The target is a kinesin light chain from a sordariomyceta fungus, possibly a single domain of it: MLTSIGNLASTFWKQGRWEEAEKLNIRVLEARKTKLGANHPDTLVSMGNLASTYRIQGRWKEAEKLEVQALEMSKMKLGTDHPDTLASMNDLAGIYWDSTRFEEAKTLMRHCVQLRGVRLGDKHLDYLSAAKTLARWES

The starting design is a 66-residue minibinder: MKSKKKLTKEEKAEIKEIAREYKEEAKKVPPGSEEAFDVFNKYLRRAFSRNPDRAKVVLKFFEELI

This is the structural model for those sequences.
Amino acid sequence: MLTSIGNLASTFWKQGRWEEAEKLNIRVLEARKTKLGANHPDTLVSMGNLASTYRIQGRWKEAEKLEVQALEMSKMKLGTDHPDTLASMNDLAGIYWDSTRFEEAKTLMRHCVQLRGVRLGDKHLDYLSAAKTLARWES
Amino acid sequence: MKSKKKLTKEEKAEIKEIAREYKEEAKKVPPGSEEAFDVFNKYLRRAFSRNPDRAKVVLKFFEELI
């Protein structure tokens, strides 16, 4: 069996080869933009994947640019309270926190917690995780 | 001071469940496919999103499980 995109990605992450994971994610993102369009859900997934790669590398501005774009497009295509939109919101809050933009992170996470509570309920794992994170940030 | 070096027992349990779900979903797609790439990234991001301020510690633990 040939090692594929999926196996390479897993291998790169296990070995801490963030730049190689980045290159792979860029190739996939660009291919999806061309083949599917900038607004396609799979293209938005690729934007989030690349943002996560930049985030782990400490490249906050690059991660933020992609996640803001993905979030705005997700709001338009899926709605402001769609689980994928809220996941993007959660990830953007994390980027703000990691880059020491604490008030922006808390503001966004409060929105995420509120919307997850309304849509998923207060026993849902995604809600509980966000609420726990916010409590740590506000303590 | 917030500790970023250790995961709680509950956080480890969350990540173990995400890893279990990843393994189940990974079996449903052709190995090495674009679908497998998306499954891997979906569950990696879920692990990050459960603990956004502890991403590197989460990733290290998640990698041990898969």

The site is mostly helical, and the binder lays its second helix across it. At one end the target offers a nonpolar patch of Ile5, Ala9, Leu24 and Val28, with Arg32 nearby. Trp13 and Ile56 follow, then the acidic Glu67 and Asp91, and finally a stretch from Leu125 to Arg136. The binder's third helix adds contacts around target Trp13, Lys14 and Trp18. All structures and outcomes here are computed rather than measured. Each round applies mutations to the parent, meaning the best design so far.

Round 1 tries G32Q/P52E, both in binder loops. Gly32 grazes target residues Ser4 to Asn7, while Pro52 rests on target Thr133 and hydrogen-bonds through its backbone to Arg55. Predicted binding is much weaker. No reliable bound structure emerges, so the cause is uncertain. Glycine permits unusual backbone angles and proline restricts them, and replacing either could reshape a loop.

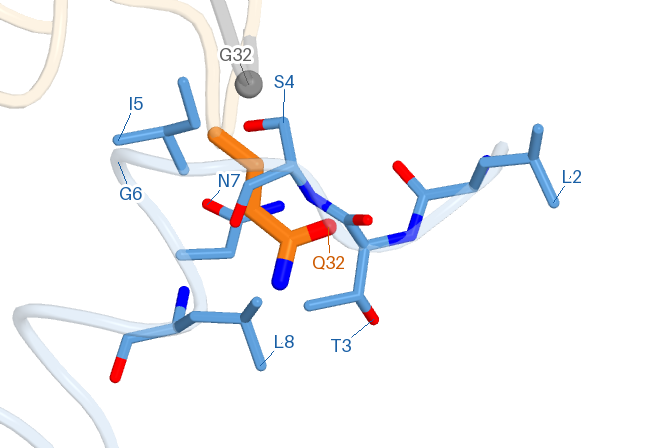
G32Q laid onto the parent's pose near target Ser4 to Asn7, with the old residue gray, the new one orange and the target blue. Throughout, dashed lines are the polar contacts of just the one model drawn; a bond that most other predictions lack is treated as absent in the text.

In round 2, F37S/S49K changes two positions on the second helix. Phe37 sits against target Ile5, Gly6, Ala9, Leu24 and Val28, and the backbone of Ser49 bonds to target Asn90. The variant ranks far lower and cannot be placed with confidence. Serine is probably too small and polar to cover that nonpolar patch, though the lysine may also contribute.

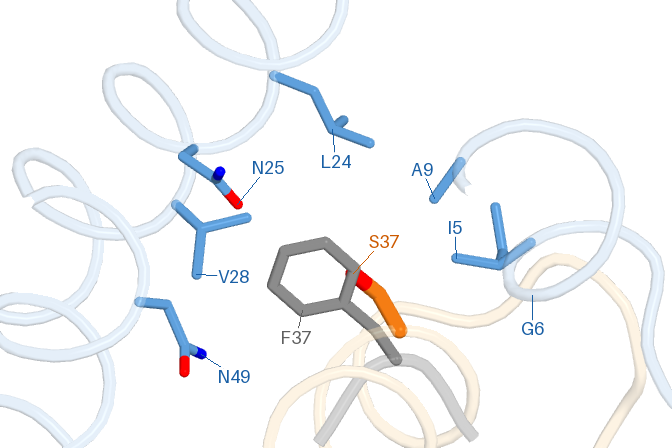
F37S beside target Ile5, Ala9, Leu24 and Val28.

Round 3 makes the single mutation R45E. Binder Arg45 lies across target Gly48 and Asn49 and forms salt bridges with Glu67 and Asp91. The predicted effect is strongly negative, leaving no dependable pose. Reversing the charge likely replaces attraction to those carboxylates with repulsion, and here no second mutation complicates the reading.

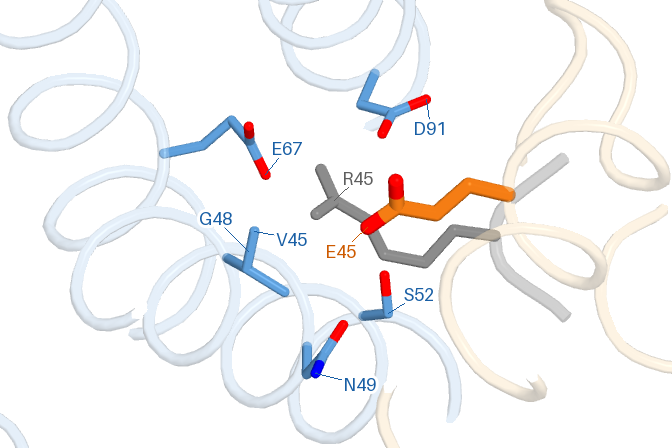
R45E laid onto the parent's pose, with target Asn49, Glu67 and Asp91.

Round 4, R45A/I66R, changes the same bridging arginine along with the binder's terminal Ile66, which brushes target Ser10 and Lys14. Again predicted binding is much weaker, and the placement is uncertain. Alanine brings no repulsion, so simply losing the arginine may be enough, although I66R is not tested alone.

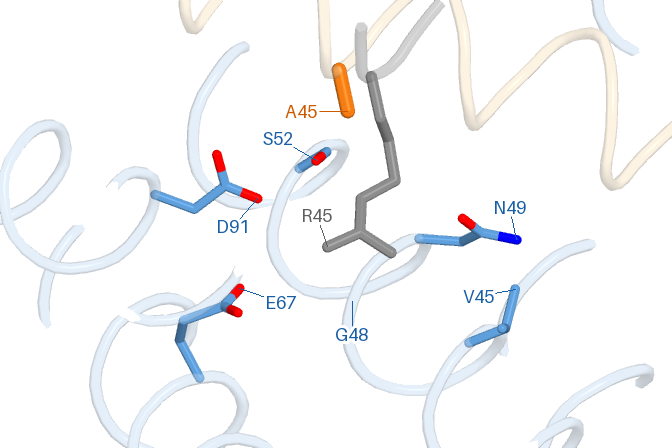
R45A among target Gly48, Asn49, Glu67 and Asp91.

Round 5 introduces D38P/R50E. Binder Asp38 pairs with target Arg32, while Arg50 pairs with target Asp126 and also contacts Leu125 and Ser129. This design ranks far lower, with no trustworthy model of the complex. Proline could distort the helix as well as remove a salt bridge, and glutamate could repel Asp126. The pair does not separate these explanations.

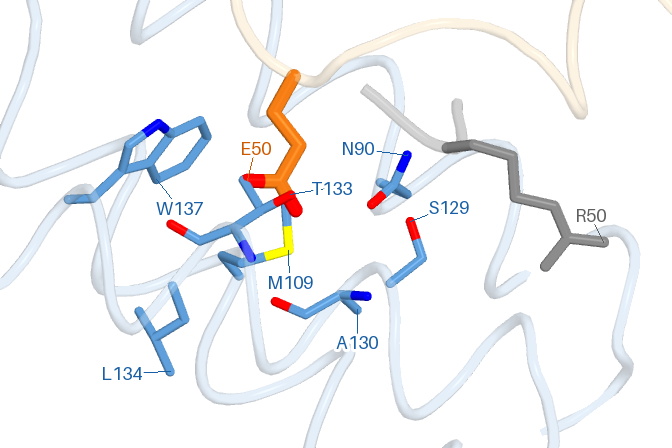
R50E laid onto the parent's pose near target Asn90, Ser129 and Thr133.

Round 6 tests F40P/L44M. Both original residues lean on target Trp13, and Phe40 also covers Ala9 and Ser10. The predicted effect is negative, and the new contacts cannot be read reliably. Proline removes an aromatic ring and a backbone NH that helices use for hydrogen bonding, making it the likelier cause, though methionine is not cleared.

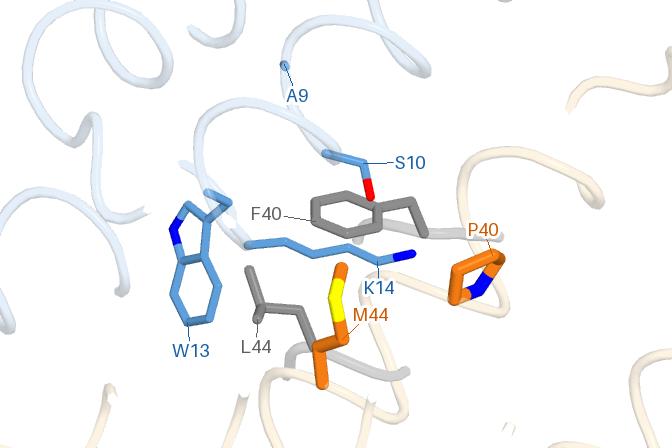
F40P/L44M with target Ala9, Ser10, Trp13 and Lys14.

In round 7, G32A adds just a methyl group where the binder loop skims target Ser4 to Asn7. Predicted binding is weaker, without a well-defined pose. The loop may need glycine's backbone freedom, or there may be little room for a side chain. Light contact does not mean a position is free to change.

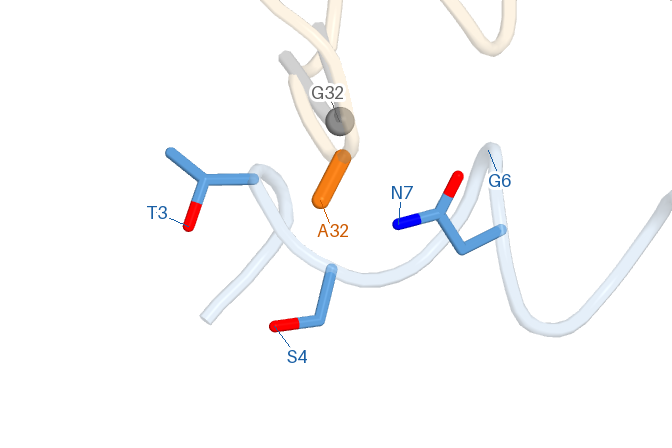
G32A next to target Thr3, Ser4, Gly6 and Asn7.

Round 8 brings F40M/N41L. In the parent, Phe40 covers target Ala9, Ser10 and Trp13, and Asn41 meets target Asn49. The variant ranks lower, and its bound arrangement is unclear. Flexible methionine may be a poor substitute for a flat ring, or leucine may suit the polar Asn49 less well.

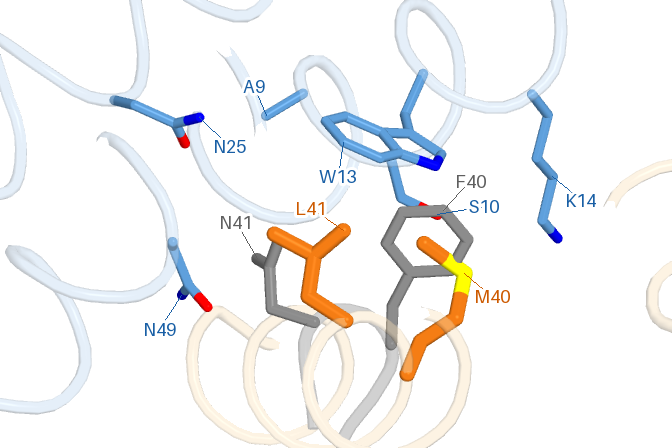
F40M/N41L near target Ala9, Trp13, Asn25 and Asn49.

Round 9 tries R50N, replacing the arginine that contacts target Leu125 and Ser129 and bridges to Asp126. Predicted binding is about the same, so the parent stays. Asn50 only grazes target Asn90 and Thr133, and binder Phe37 loses its contact with Gly6. This salt bridge appears dispensable, which suggests that round 5 suffered from the proline or the added negative charge.

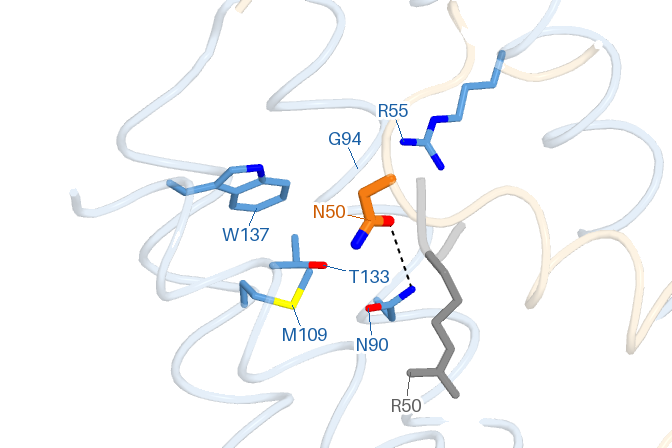
R50N with the parent laid onto the new pose, near target Arg55, Asn90 and Thr133.

Round 10 combines F37M/R45K, altering the ring on the target's nonpolar patch and the arginine between Glu67 and Asp91. The predicted effect is negative, and no convincing pose results. Both mutations preserve chemical class, so shape probably matters at one position or both. Methionine lacks the broad ring, while lysine lacks arginine's forked hydrogen-bonding tip.

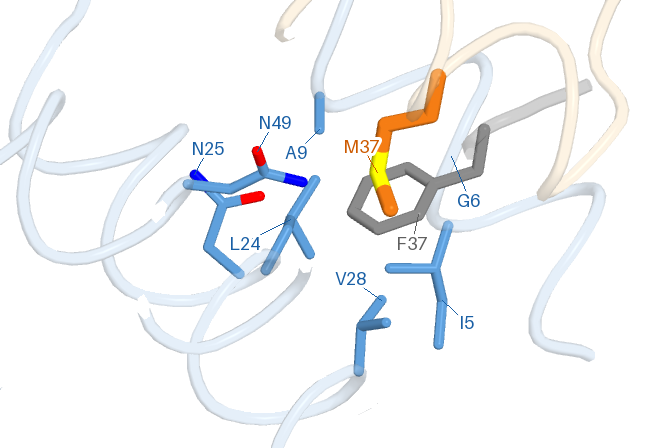
F37M facing target Ile5, Ala9, Leu24 and Val28.

In round 11, E10A/I66M changes Glu10, which lightly touches target Lys132, and Ile66, near target Ser10 and Lys14. The ranking is essentially unchanged, and neither mutation is kept. Ala10 has no steady contact, Met66 skims Ser10, and binder Ser49 gains a hydrogen bond to target Asp91. Both mutated positions seem peripheral in this parent.

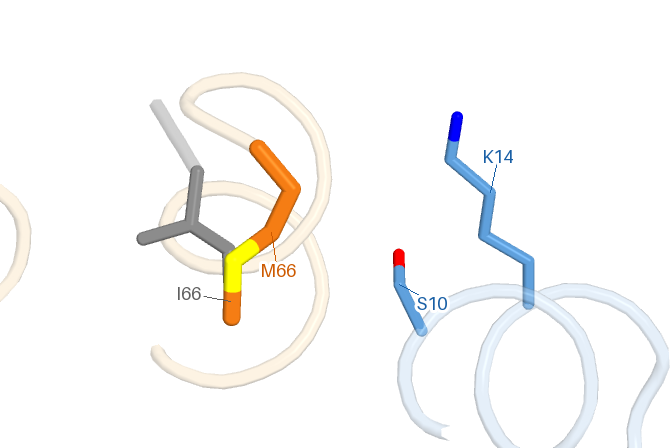
I66M beside target Ser10 and Lys14.

Round 12 makes K2R near the binder's N terminus, where Lys2 has no lasting contact with the target. The predicted effect is neutral, and the parent is retained. Arg2 finds no partner either, consistent with a charge-preserving change away from the interface.

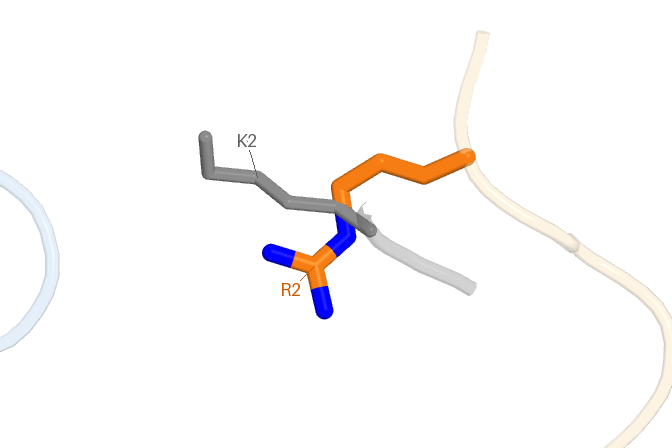
K2R with the parent laid onto the new pose and no target residue close enough to draw.

Round 13 tests F48D/I66F. Binder Phe48 nestles against target Trp13, Ser52 and Ile56, while Ile66 lies at the edge by Ser10 and Lys14. Predicted binding is weaker, with no reliable placement. Burying a carboxylate against tryptophan and isoleucine is probably costly, although the terminal phenylalanine could share the blame.

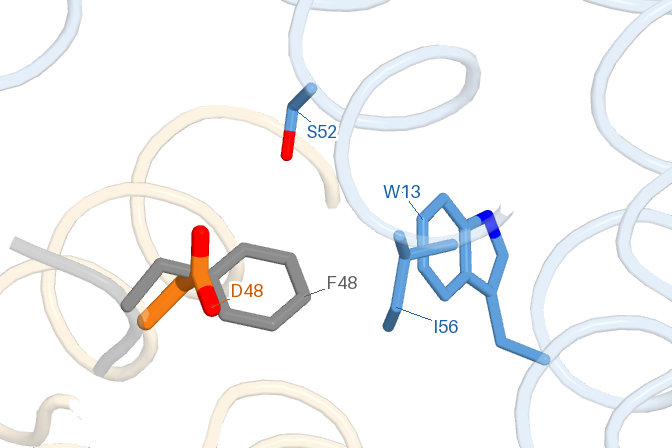
F48D with target Trp13, Ser52 and Ile56.

Round 14 introduces N51Y/E63Q. Asn51, in a loop, has no steady target contact. Glu63, on the third helix, rests against target Lys14 and hydrogen-bonds to its backbone. The design ranks higher and becomes the parent. Gln63 now bonds to the backbone of Trp13 and lies against both Trp13 and Lys14, while Tyr51 just reaches target Arg136. Elsewhere, binder Glu10 gains a salt bridge to Lys132, and Ser49 a hydrogen bond to Asp91. An amide can readily donate a hydrogen bond to a backbone carbonyl, which may explain part of the gain, but neither mutation is isolated.

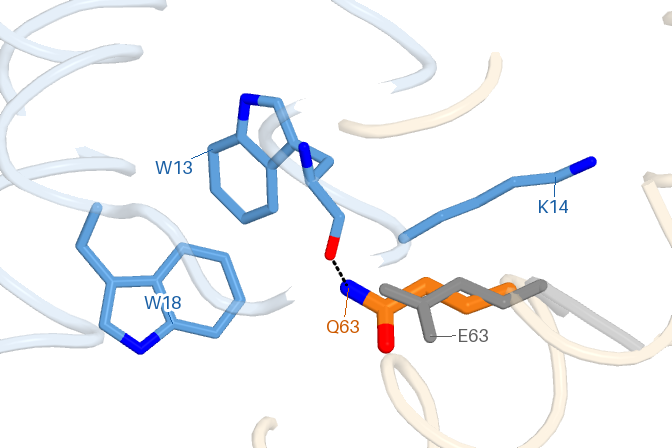
E63Q near target Trp13, Lys14 and Trp18.

Round 15 applies D53W to this parent, in which Asp53 touches target Trp97, forms a salt bridge with Arg136, and both contacts and hydrogen-bonds to Trp137. The predicted effect is negative. Trp53 settles against Thr133 and Arg136 without those polar bonds, and binder Lys56 loses contact with target Ile56. Extra bulk apparently cannot replace a well-placed carboxylate, even among aromatic neighbors.

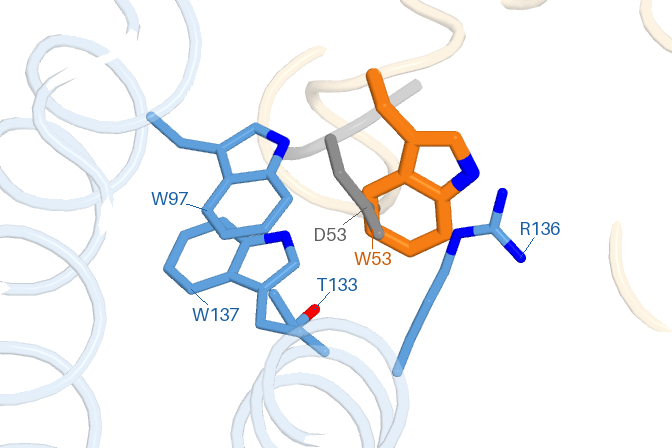
D53W among target Trp97, Thr133, Arg136 and Trp137.

In round 16, A36L/S49Y enlarges two side chains on the second helix. Ala36 only brushes target Gly6, and Ser49 hydrogen-bonds to target Asn90 and Asp91. Predicted binding is stronger, and both mutations carry forward. Leu36 now presses on Gly6. Tyr49 keeps the backbone bond to Asn90, lies against target Arg55 and Asp91, and hydrogen-bonds to Ser52. Binder Arg45, Phe48 and Pro52 also gain interactions with target Val45, Arg55 and Trp137, respectively. The larger residues plausibly fill spare room, with tyrosine supplying both surface and a polar tip, though their separate contributions are unknown.

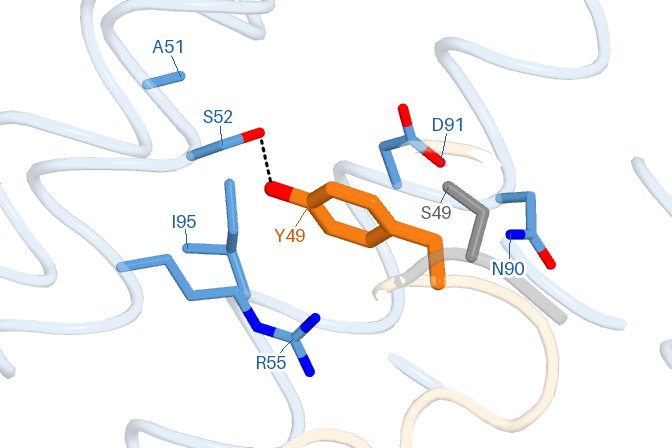
S49Y with target Ser52, Arg55, Asn90 and Asp91.

Round 17 tries E34F/R45P. Glu34 pairs with target Arg32, and Arg45 now bonds to the backbone of target Val45 as well as bridging Glu67 and Asp91. The variant ranks far lower and has no credible pose. Losing these salt bridges while placing proline inside the main binding helix is a likely explanation.

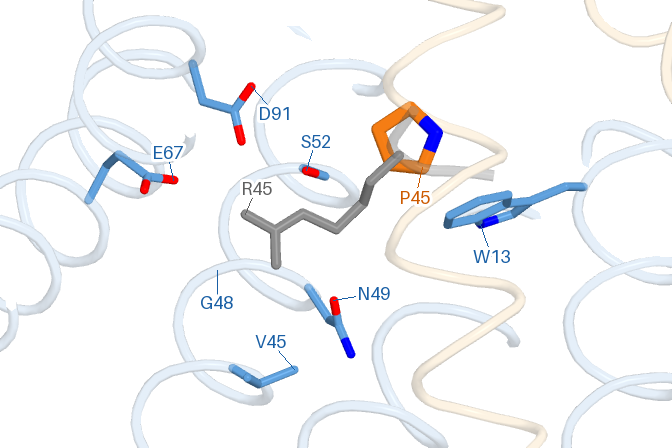
R45P near target Val45, Asn49, Glu67 and Asp91.

Round 18 makes F48L alone. In the current parent, Phe48 contacts target Ser52, Arg55 and Ile56, with a backbone hydrogen bond to Arg55. The predicted effect is positive, and this becomes the parent. Leu48 sits against target Trp13, binder Arg50 gains a backbone bond to Ser129, and binder Leu59 gains contact with Trp18. Meanwhile, binder Glu14, Pro52 and Lys56 lose their respective interactions with target Lys132, Trp137 and Ile56. The contacts alone do not explain the gain, but a smaller side chain that remains nonpolar may let the helix seat better.

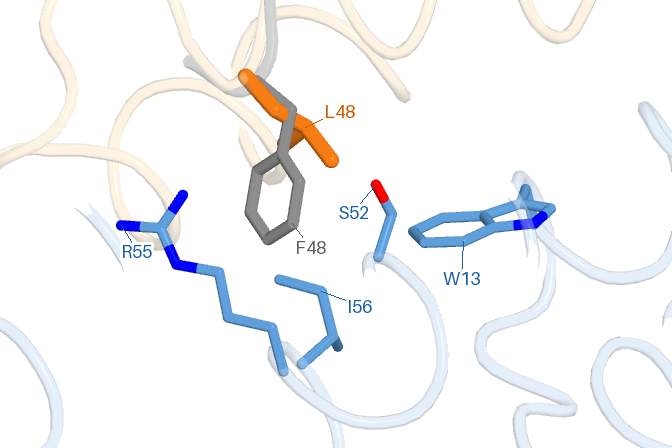
F48L beside target Trp13, Ser52, Arg55 and Ile56.

Round 19 tests G32S/L44F. Gly32 now makes backbone hydrogen bonds with target Ser4 and Gly6, and Leu44 rests on target Trp13. Predicted binding is much weaker, so the parent stands. Ser32 bonds to Ser4 and Asn7 but not Gly6, and Phe44 reaches both Trp13 and Ile56. Binder Gln63 regains contact with Lys14, but Glu34 loses Ile5 and Leu48 loses Trp13. Serine may shift the loop, in keeping with G32A, and the larger ring may crowd Leu48.

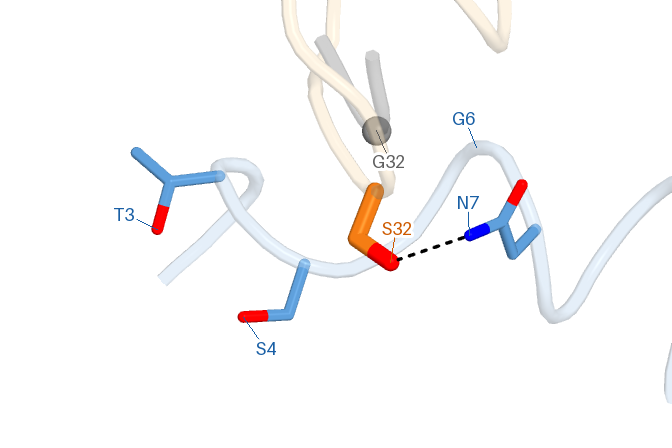
G32S next to target Thr3, Ser4, Gly6 and Asn7.

The best design is the one from round 18, which carries A36L/F48L/S49Y/N51Y/E63Q, has a confidently predicted interface and ranks far higher than the start: MKSKKKLTKEEKAEIKEIAREYKEEAKKVPPGSEELFDVFNKYLRRALYRYPDRAKVVLKFFQELI

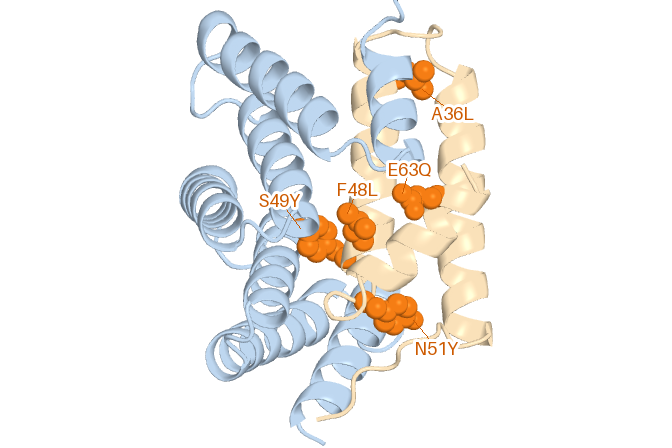
The final complex, with the target pale blue, the binder pale orange and side chains that differ from the start as orange spheres.

Against this target, the predictions favor an unbroken second helix that matches nonpolar and charged patches in turn. Binder Arg45 has the clearest role, reaching target Glu67 and Asp91, and every variant that replaces it ranks lower. Phe37 covers the patch around target Ile5 and Leu24, while Phe40, Leu44, Leu48 and Leu59 gather around target Trp13. Leucine is preferred to phenylalanine at position 48, whereas support for keeping 37, 40 and 44 comes only from paired mutations.

Around that core, the predictions favor glycine at binder position 32 and aspartate at 53, the latter facing target Arg136 and Trp137. Leu36 with Tyr49, and Tyr51 with Gln63, are favored as pairs, and the acidic Glu34 and Asp38 remain opposite target Arg32. Positions 2, 10, 50 and 66 tolerate at least some substitutions in the starting design. The changes to avoid are a negative charge at 45, a side chain at 32 and tryptophan at 53, and probably also proline in the second helix or a small polar residue at 37 or 48.